# Interface mutations in a minibinder against a CoA-binding domain-containing protein

The target was a CoA-binding domain-containing protein from Halanaerobiales.

Target sequence: MDLKEKTMNLKNWAVVGATDKEDRMGYKIVERLKENGYNVFPVHPKLKEVAGLQCYADLSQIEAKIDVVDIVVNPQIGIKVMETIQKEGIKYAWLQPGTRSDEIRDYAAENDIELVENCIYASLGA

Starting binder sequence: NELEKLIREEMEQFKEEYILGGGRTRKDRRELATAYFEQVLRNYALPDLGYDDEDDDLTFEEMLEIVEKNIKKYSKVFQKFLKVFLKVIQ

Predicted structure:
């Protein structure tokens, strides 16, 4: 079973870059994960709620054990998210379109974080 | 450069998802294309113009207008990427 399929079988997903703007990918991803039966933990520094779910200011504030972090933010912010992923002991991250960089890829390789460079929204289909 | 490399990688994955993705209707493909290009434009193009996540209030149409107005500042690879997108959402 490849890494994409393996991670899609895991249930606890944090979405870093979630938003309440319904036309944005960060909203659509939260909504589609929720609709597909995942336990979804939206993360945004200022929002309290996304798609009817409690939103967390920081990945580290989530008390549940997170299986996968979906990164929807630009790479300059994403590298800081990778540092938090490492600190929390999380093993899997997805890099959405527009979130990728060689710096992030190198960091993940050096810290045993397995990356899926793909779109979870597309992968779950409607 | 790295941005050109990233844009080429994004285009290749988009073609795989858009062209080779079975079972999608035209509407689904258009929605996916729009979402995909918005992420790429917002996260790769706007920061070079001084916009970041704190300028999150920009609509897709406003963002596209900004990118088009500044199109000459981007590489030819990116300009081609934008042309492909605009044709797809027609």
């Amino acid at each position: 079973m490849d890494l994409k399929e393996k991670t899609m079988n895991l249930k606890n997903w944090a979405v870093v870059g979630a938003t309440d703007k319904e036309d944005r990918m960060g909203y659509k991803i939260v909504e589609r994960l929720k609709e597909n039966g995942y336990n979804v933990f939206p993360v945004h520094p200022k929002l309290k709620e996304v798609a009817g779910l409690q939103c967390y200011a920081d990945l580290s504030q989530i008390e549940a054990k997170i299986d996968v972090v979906d990164i929807v933010v630009n790479p300059q912010i994403g590298i800081k998210v990778m540092e938090t992923i490492q600190k929390e002991g999380i093993k899997y991250a997805w890099l959405q379109p527009g979130t990728r960089s060689d710096e992030i890829r190198d960091y993940a390789a050096e810290n045993d974080i397995e990356l899926v460079e793909n779109c979870i929204y597309a992968s779950l289909g409607a | 450069n790295e941005l050109e490399k990233l844009i080429r990688e994004e285009m290749e994955q988009f073609k795989e998802e858009y062209i080779l993705g079975g079972g999608r209707t035209r509407k689904d493909r258009r929605e996916l294309a729009t979402a995909y290009f918005e992420q790429v434009l917002r996260n790769y193009a706007l920061p070079d113009l001084g916009y970041d996540d704190e300028d999150d209030d920009l609509t897709f149409e406003e963002m596209l207008e900004i990118v088009e107005k500044n199109i000459k500042k981007y590489s030819k690879v990116f300009q081609k990427f934008l042309k492909v997108f605009l044709k797809v959402i027609q």

All structures and binding effects described here were predicted computationally rather than measured.

## 1. Variant R42N/Y44K

After R42N/Y44K, the binder was predicted to bind far more loosely than the starting design, which remained the reference. Binder N42 replaced a like-charge pairing with target R24 by a hydrogen bond. However, K44 lost the tyrosine's packing against target P75 and its hydrogen bond to the target R100 backbone, which may have outweighed any relief of repulsion.

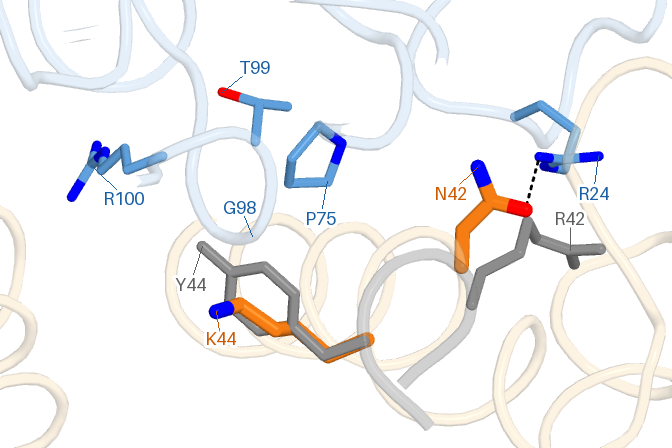
R42N/Y44K beside target R24, P75 and R100, with old side chains gray, new ones orange and target residues blue. Each close-up shows one of several predicted models, with close polar atoms joined by dashes; only those that persist from model to model count as bonds in the text.

## 2. Variant N43T/Y44K

N43T/Y44K was predicted to be unfavorable for binding. Binder T43 kept the hydrogen bond to the target G98 backbone but no longer reached target N74. K44 retained contact with target P75 this time, yet again lacked the bond to target R100, suggesting that lysine only partly replaced tyrosine.

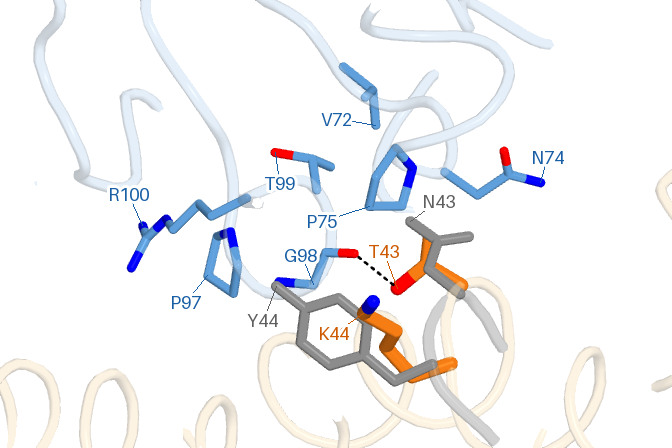
N43T/Y44K beside target N74, P75, G98 and R100.

## 3. Variant E9Y/Q39T

The complex bearing E9Y/Q39T was predicted to be far looser than the reference. Binder E9 had formed a salt bridge with target R105, while Q39 had hydrogen-bonded to the backbone at target V72 and P97. Tyrosine lacks glutamate's charge and threonine lacks glutamine's reach, but the variant could not be placed reliably, so this explanation remained tentative.

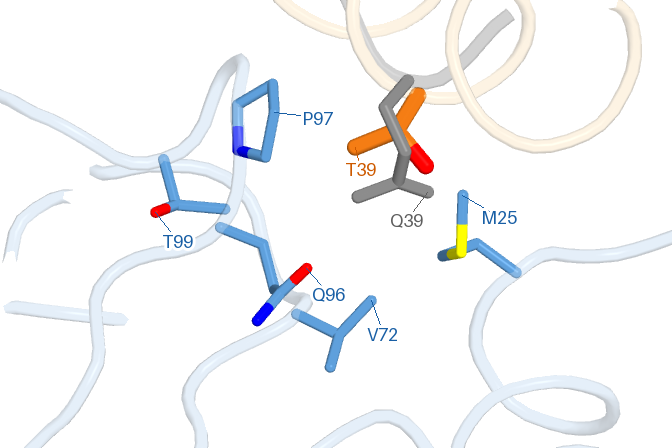
Q39T beside target M25, V72 and P97.

## 4. Variant Y36M/N43F

Changing the binder by Y36M/N43F enhanced predicted binding, and this variant became the reference. Binder M36 lay against target P97, as the tyrosine had. F43 gave up a backbone hydrogen bond but extended its packing beyond target N74 and G98 to V72, V73 and T99. Burial of the ring against these loops plausibly helped, although neither mutation was tested alone.

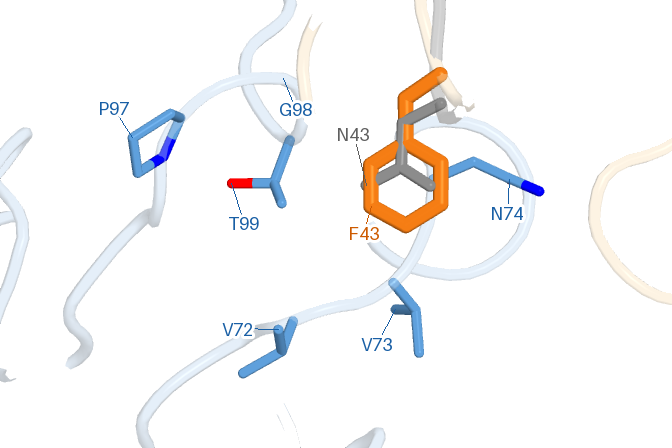
N43F beside target V72, V73, N74, G98 and T99.

## 5. Variant L6Y/Y44S

L6Y/Y44S was computed to be strongly destabilizing for binding. In the binder's first helix, Y6 traded contact with target S101 for P97, and nearby E9 lost its salt bridge to target R105. Binder S44 appeared too short to reach the target R100 backbone despite retaining a hydroxyl.

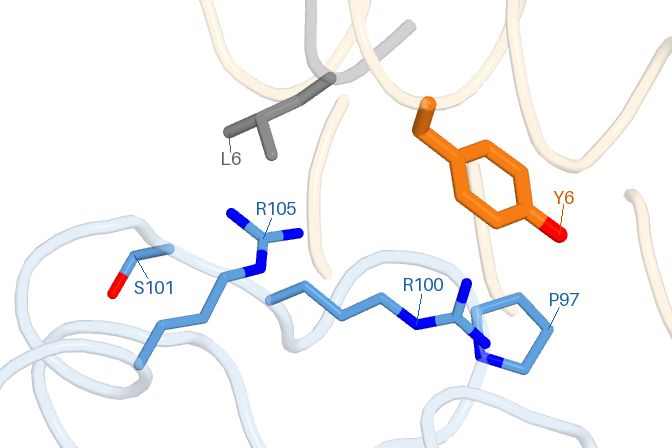
L6Y beside target P97, R100, S101 and R105.

## 6. Variant E2N/F43L

Predicted binding by E2N/F43L trailed that of the reference. Binder N2 only grazed target D102, whose backbone the glutamate had hydrogen-bonded. L43 kept just target G98 from the ring's broad footprint, suggesting that this site required size and shape as well as hydrophobicity.

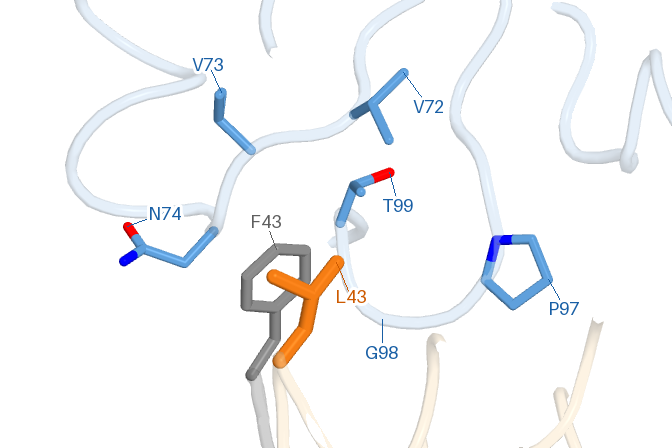
F43L beside target V72, N74 and G98.

## 7. Variant K5R/F43N

After K5R/F43N, the binder was expected to bind more loosely than the reference. Binder R5 preserved the lysine's salt bridge with target D102. N43 recovered its hydrogen bond to target G98 but withdrew from target V72, V73 and T99, making lost packing the likelier cause.

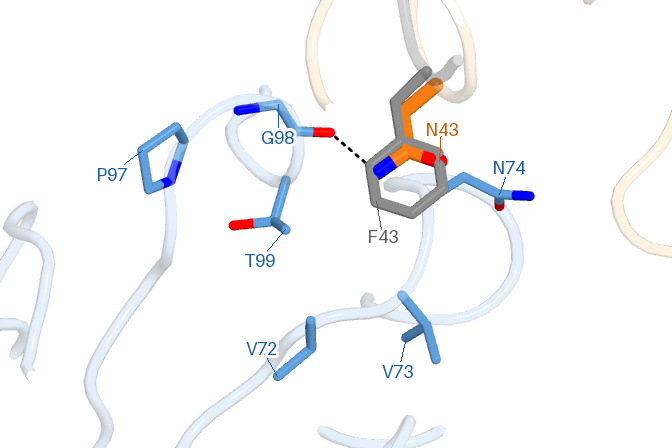
F43N beside target V72, V73, G98 and T99.

## 8. Variant Q13E/D56G

The modelled effect of Q13E/D56G on binding was unfavorable. Binder E13 turned a hydrogen bond with target R100 into a salt bridge, but lost contact with target N118 and the E117 backbone. Unlike glutamine, charged glutamate cannot donate a hydrogen bond, which may explain the loss. In the binder loop, G56 bonded to target R24 through its backbone.

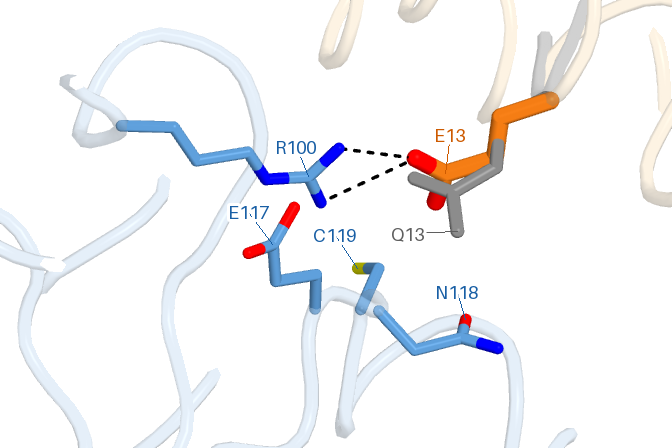
Q13E beside target R100, E117 and N118.

## 9. Variant Q13E/F43N

With Q13E/F43N, the predicted complex was looser than the reference. Binder E13 again paired with target R100 while losing E117 and N118, and binder N43 covered less of the target loops than phenylalanine. The new polar interactions apparently did not repay these losses.

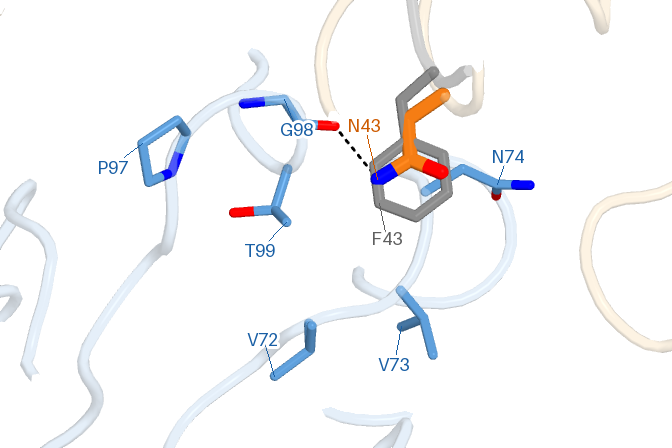
F43N beside target V72, N74 and G98.

## 10. Variant D28Q/M36Y

Introducing D28Q/M36Y enhanced computed binding, and both mutations passed into the reference. Binder Q28 rested against target A126, where aspartate had made no stable contact, and nearby E31 gained a salt bridge with target R32. The restored Y36 met target P97 just as methionine had. The visible gains thus lay near position 28, although the two contributions were not separated.

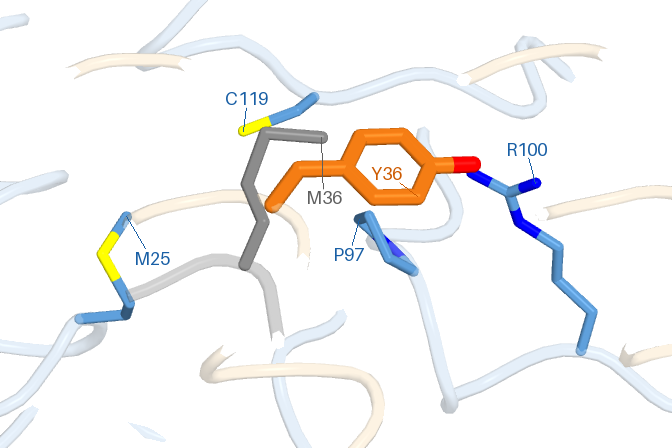
M36Y beside target M25, P97 and C119.

## 11. Variant E2R/L32D

E2R/L32D was predicted to destabilize binding. Binder R2 gained a salt bridge with target D102, but binder K5 lost its own. D32 paired with target R32 while surrendering the leucine's packing against target Y121. Placing a carboxylate beside this largely nonpolar patch probably carried a desolvation cost.

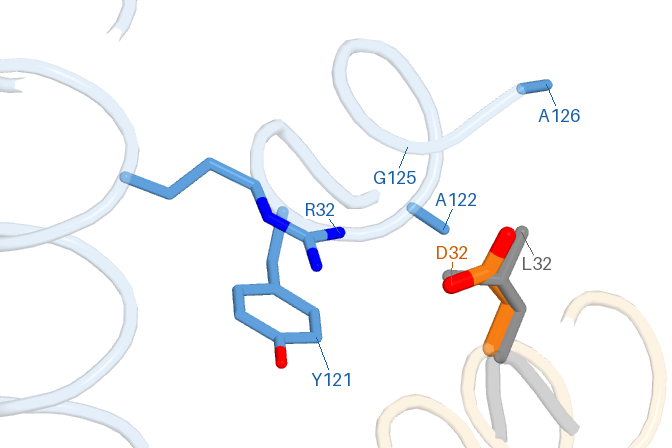
L32D beside target R32, Y121 and A122.

## 12. Variant E31R/F43N

Modelled binding by E31R/F43N fell short of the reference. Binder R31 reached the target A126 backbone, but lost a hydrogen bond to target Y121 and faced target R32 with a like charge instead of a salt bridge. N43 again forfeited most of the ring's packing, so either mutation could have contributed.

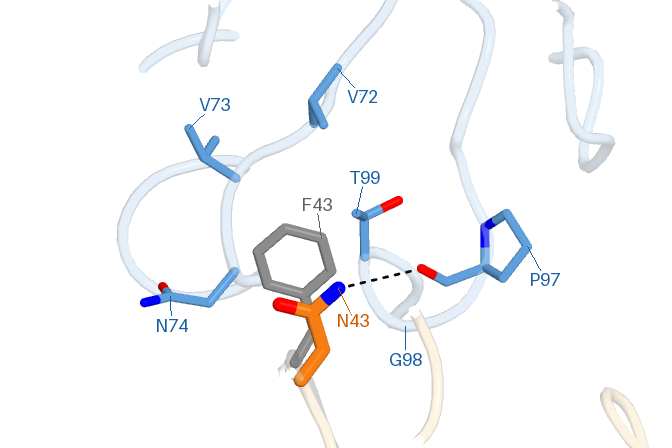
F43N beside target V72, P97 and G98.

## 13. Variant E10D/F43N

After E10D/F43N, predicted binding was looser than in the reference. Binder D10, although shorter, kept the glutamate's interactions with target P97, G98 and R100. N43 touched only target N74 and G98, again pointing to the missing ring.

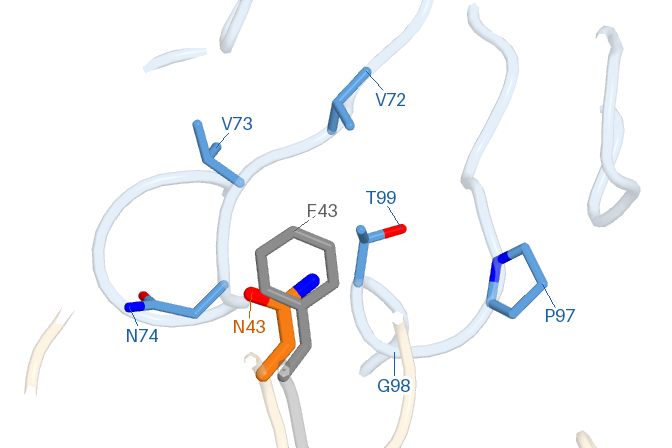
F43N beside target V73, N74, G98 and T99.

## 14. Variant Y18S/E38Y

Y18S/E38Y was predicted to be highly unfavorable for binding. Binder Y38 gained packing and a hydrogen bond with target R24, whereas S18 lost contact with target A122. Binder E31 also disengaged from target R32 and Y121. These mixed changes did not clearly explain so large a decline.

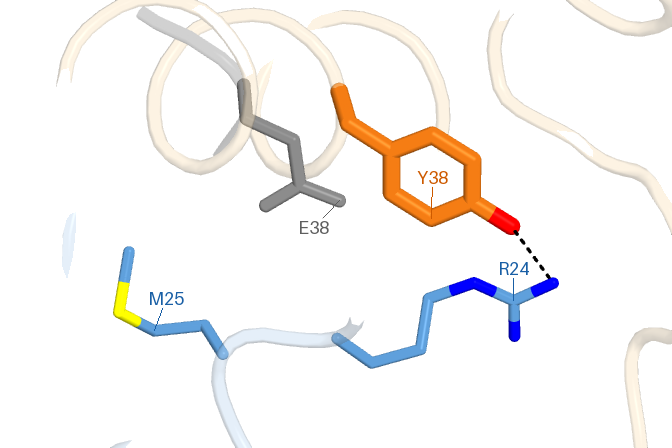
E38Y beside target R24 and M25.

## 15. Variant E10L/Y44M

The complex carrying E10L/Y44M was computed to be far looser than the reference. Binder L10 lost the salt bridge to target R100 and the hydrogen bond to the target G98 backbone, while M44 made no persistent contact. The binder shifted on the target, suggesting that the original polar groups had together held it in register.

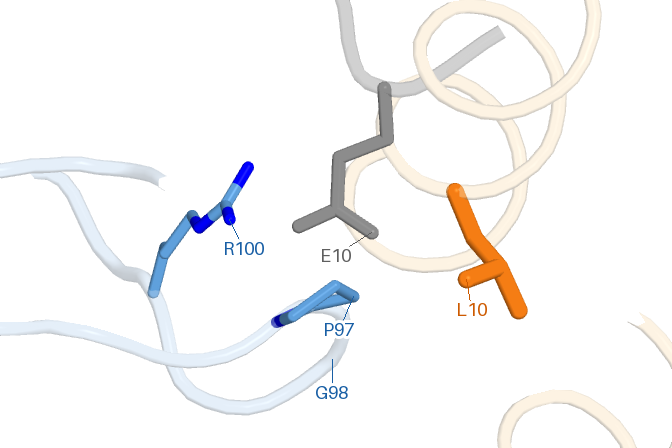
E10L beside target P97, G98 and R100.

## 16. Variant L32F/R42A

Changing the binder by L32F/R42A had essentially no net effect on predicted binding, and the reference was retained. Binder F32 stayed against target A122 while exchanging Y121 for G125. A42 shed both the like-charge pairing and most packing with target R24, which formed a salt bridge with binder E38. Gains and losses may have cancelled.

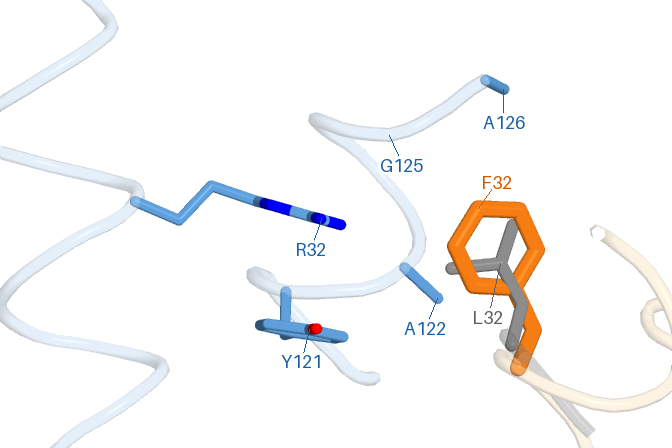
L32F beside target Y121, A122 and G125.

## 17. Variant E10D/R42N

E10D/R42N was modelled as destabilizing for binding. Binder D10 kept its polar interactions but no longer packed against target R100, and N42 exchanged packing against target R24 for a hydrogen bond. The shorter side chains may have fitted less closely, although the contacts offered no decisive explanation.

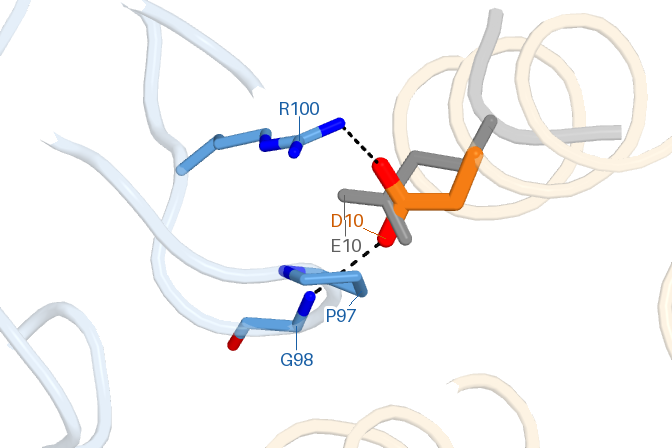
E10D beside target P97, G98 and R100.

## 18. Variant L6E/Y36M

Computed binding by L6E/Y36M trailed that of the reference. Binder E6 formed a salt bridge with target R105, but lost target S101 and brought negative charge near target D102. M36 added contacts with target C119 and A122, which apparently did not offset the losses.

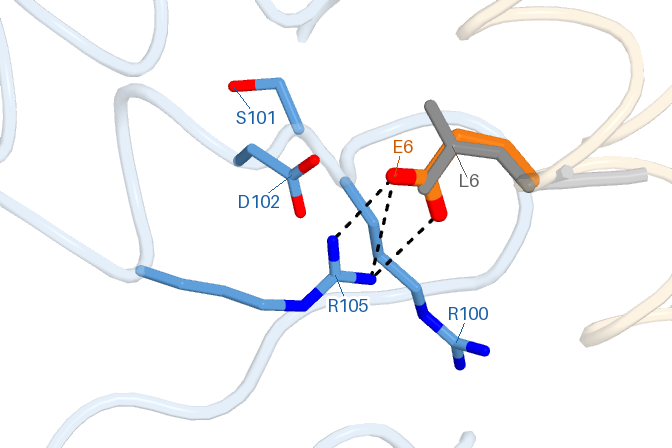
L6E beside target R100, S101, D102 and R105.

## 19. Variant K5R/Y18F

After K5R/Y18F, the binder was predicted to bind more tightly and became the reference. Binder R5 maintained the salt bridge with target D102, while F18 only brushed target A122, against which tyrosine had packed. The contacts did not explain the improvement.

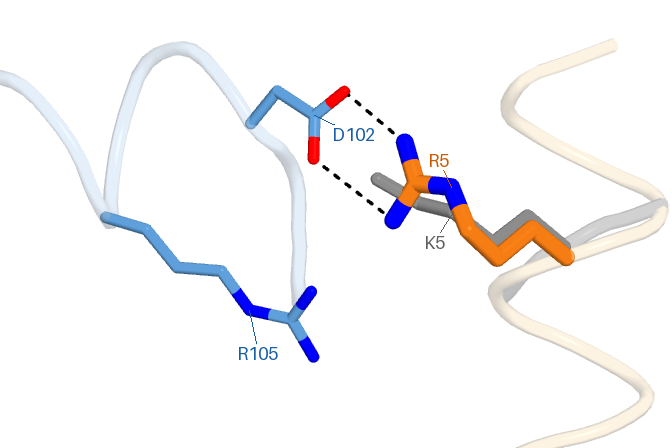
K5R beside target D102 and R105.

## Final design and target preferences

The best design carried K5R/Y18F/D28Q/N43F relative to the start. It was predicted to bind far better than the starting binder, with a confidently modelled interface.

Final binder sequence: NELERLIREEMEQFKEEFILGGGRTRKQRRELATAYFEQVLRFYALPDLGYDDEDDDLTFEEMLEIVEKNIKKYSKVFQKFLKVFLKVIQ

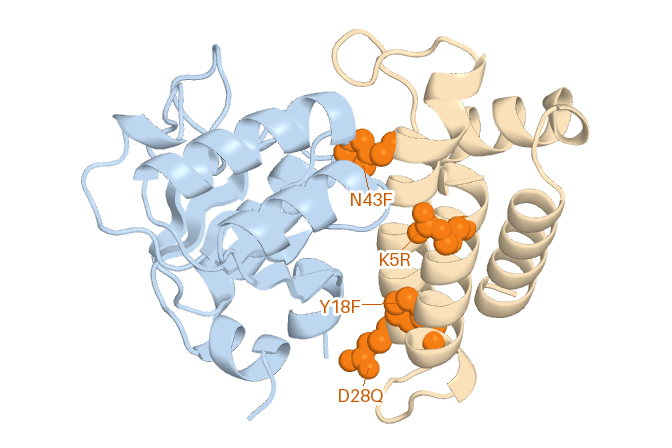
The final complex, with the target pale blue, the binder pale orange and side chains differing from the start as orange spheres.

The predictions favored a binder whose two interface helices gripped the target loop from P97 to R100. On the second helix, this meant aromatic F43 lying between target V72–N74 and G98–T99, and Y44 reaching the target R100 backbone. Binder Y36 and Q39 covered target P97, acidic E31 faced target R32, and a hydrophobic residue at position 32 met target A122.

On the first helix, the predictions favored glutamate at position 10 for target G98 and R100, a hydrogen-bond-donating glutamine at 13 and leucine at 6. A basic residue at 5 and an acidic one at 9 complemented target D102 and R105, respectively. Binder F18 and Q28 accompanied predicted gains but had no clear role in the final interface.

Because mutations were always paired, these preferences remained inferences. The predictions argued against replacing binder F43 or Y44, shortening or neutralizing E10, reversing the charge of E31, and placing acids at positions 6, 13 or 32. Variants that gained a salt bridge at the expense of existing packing or backbone hydrogen bonds were repeatedly predicted to bind more weakly.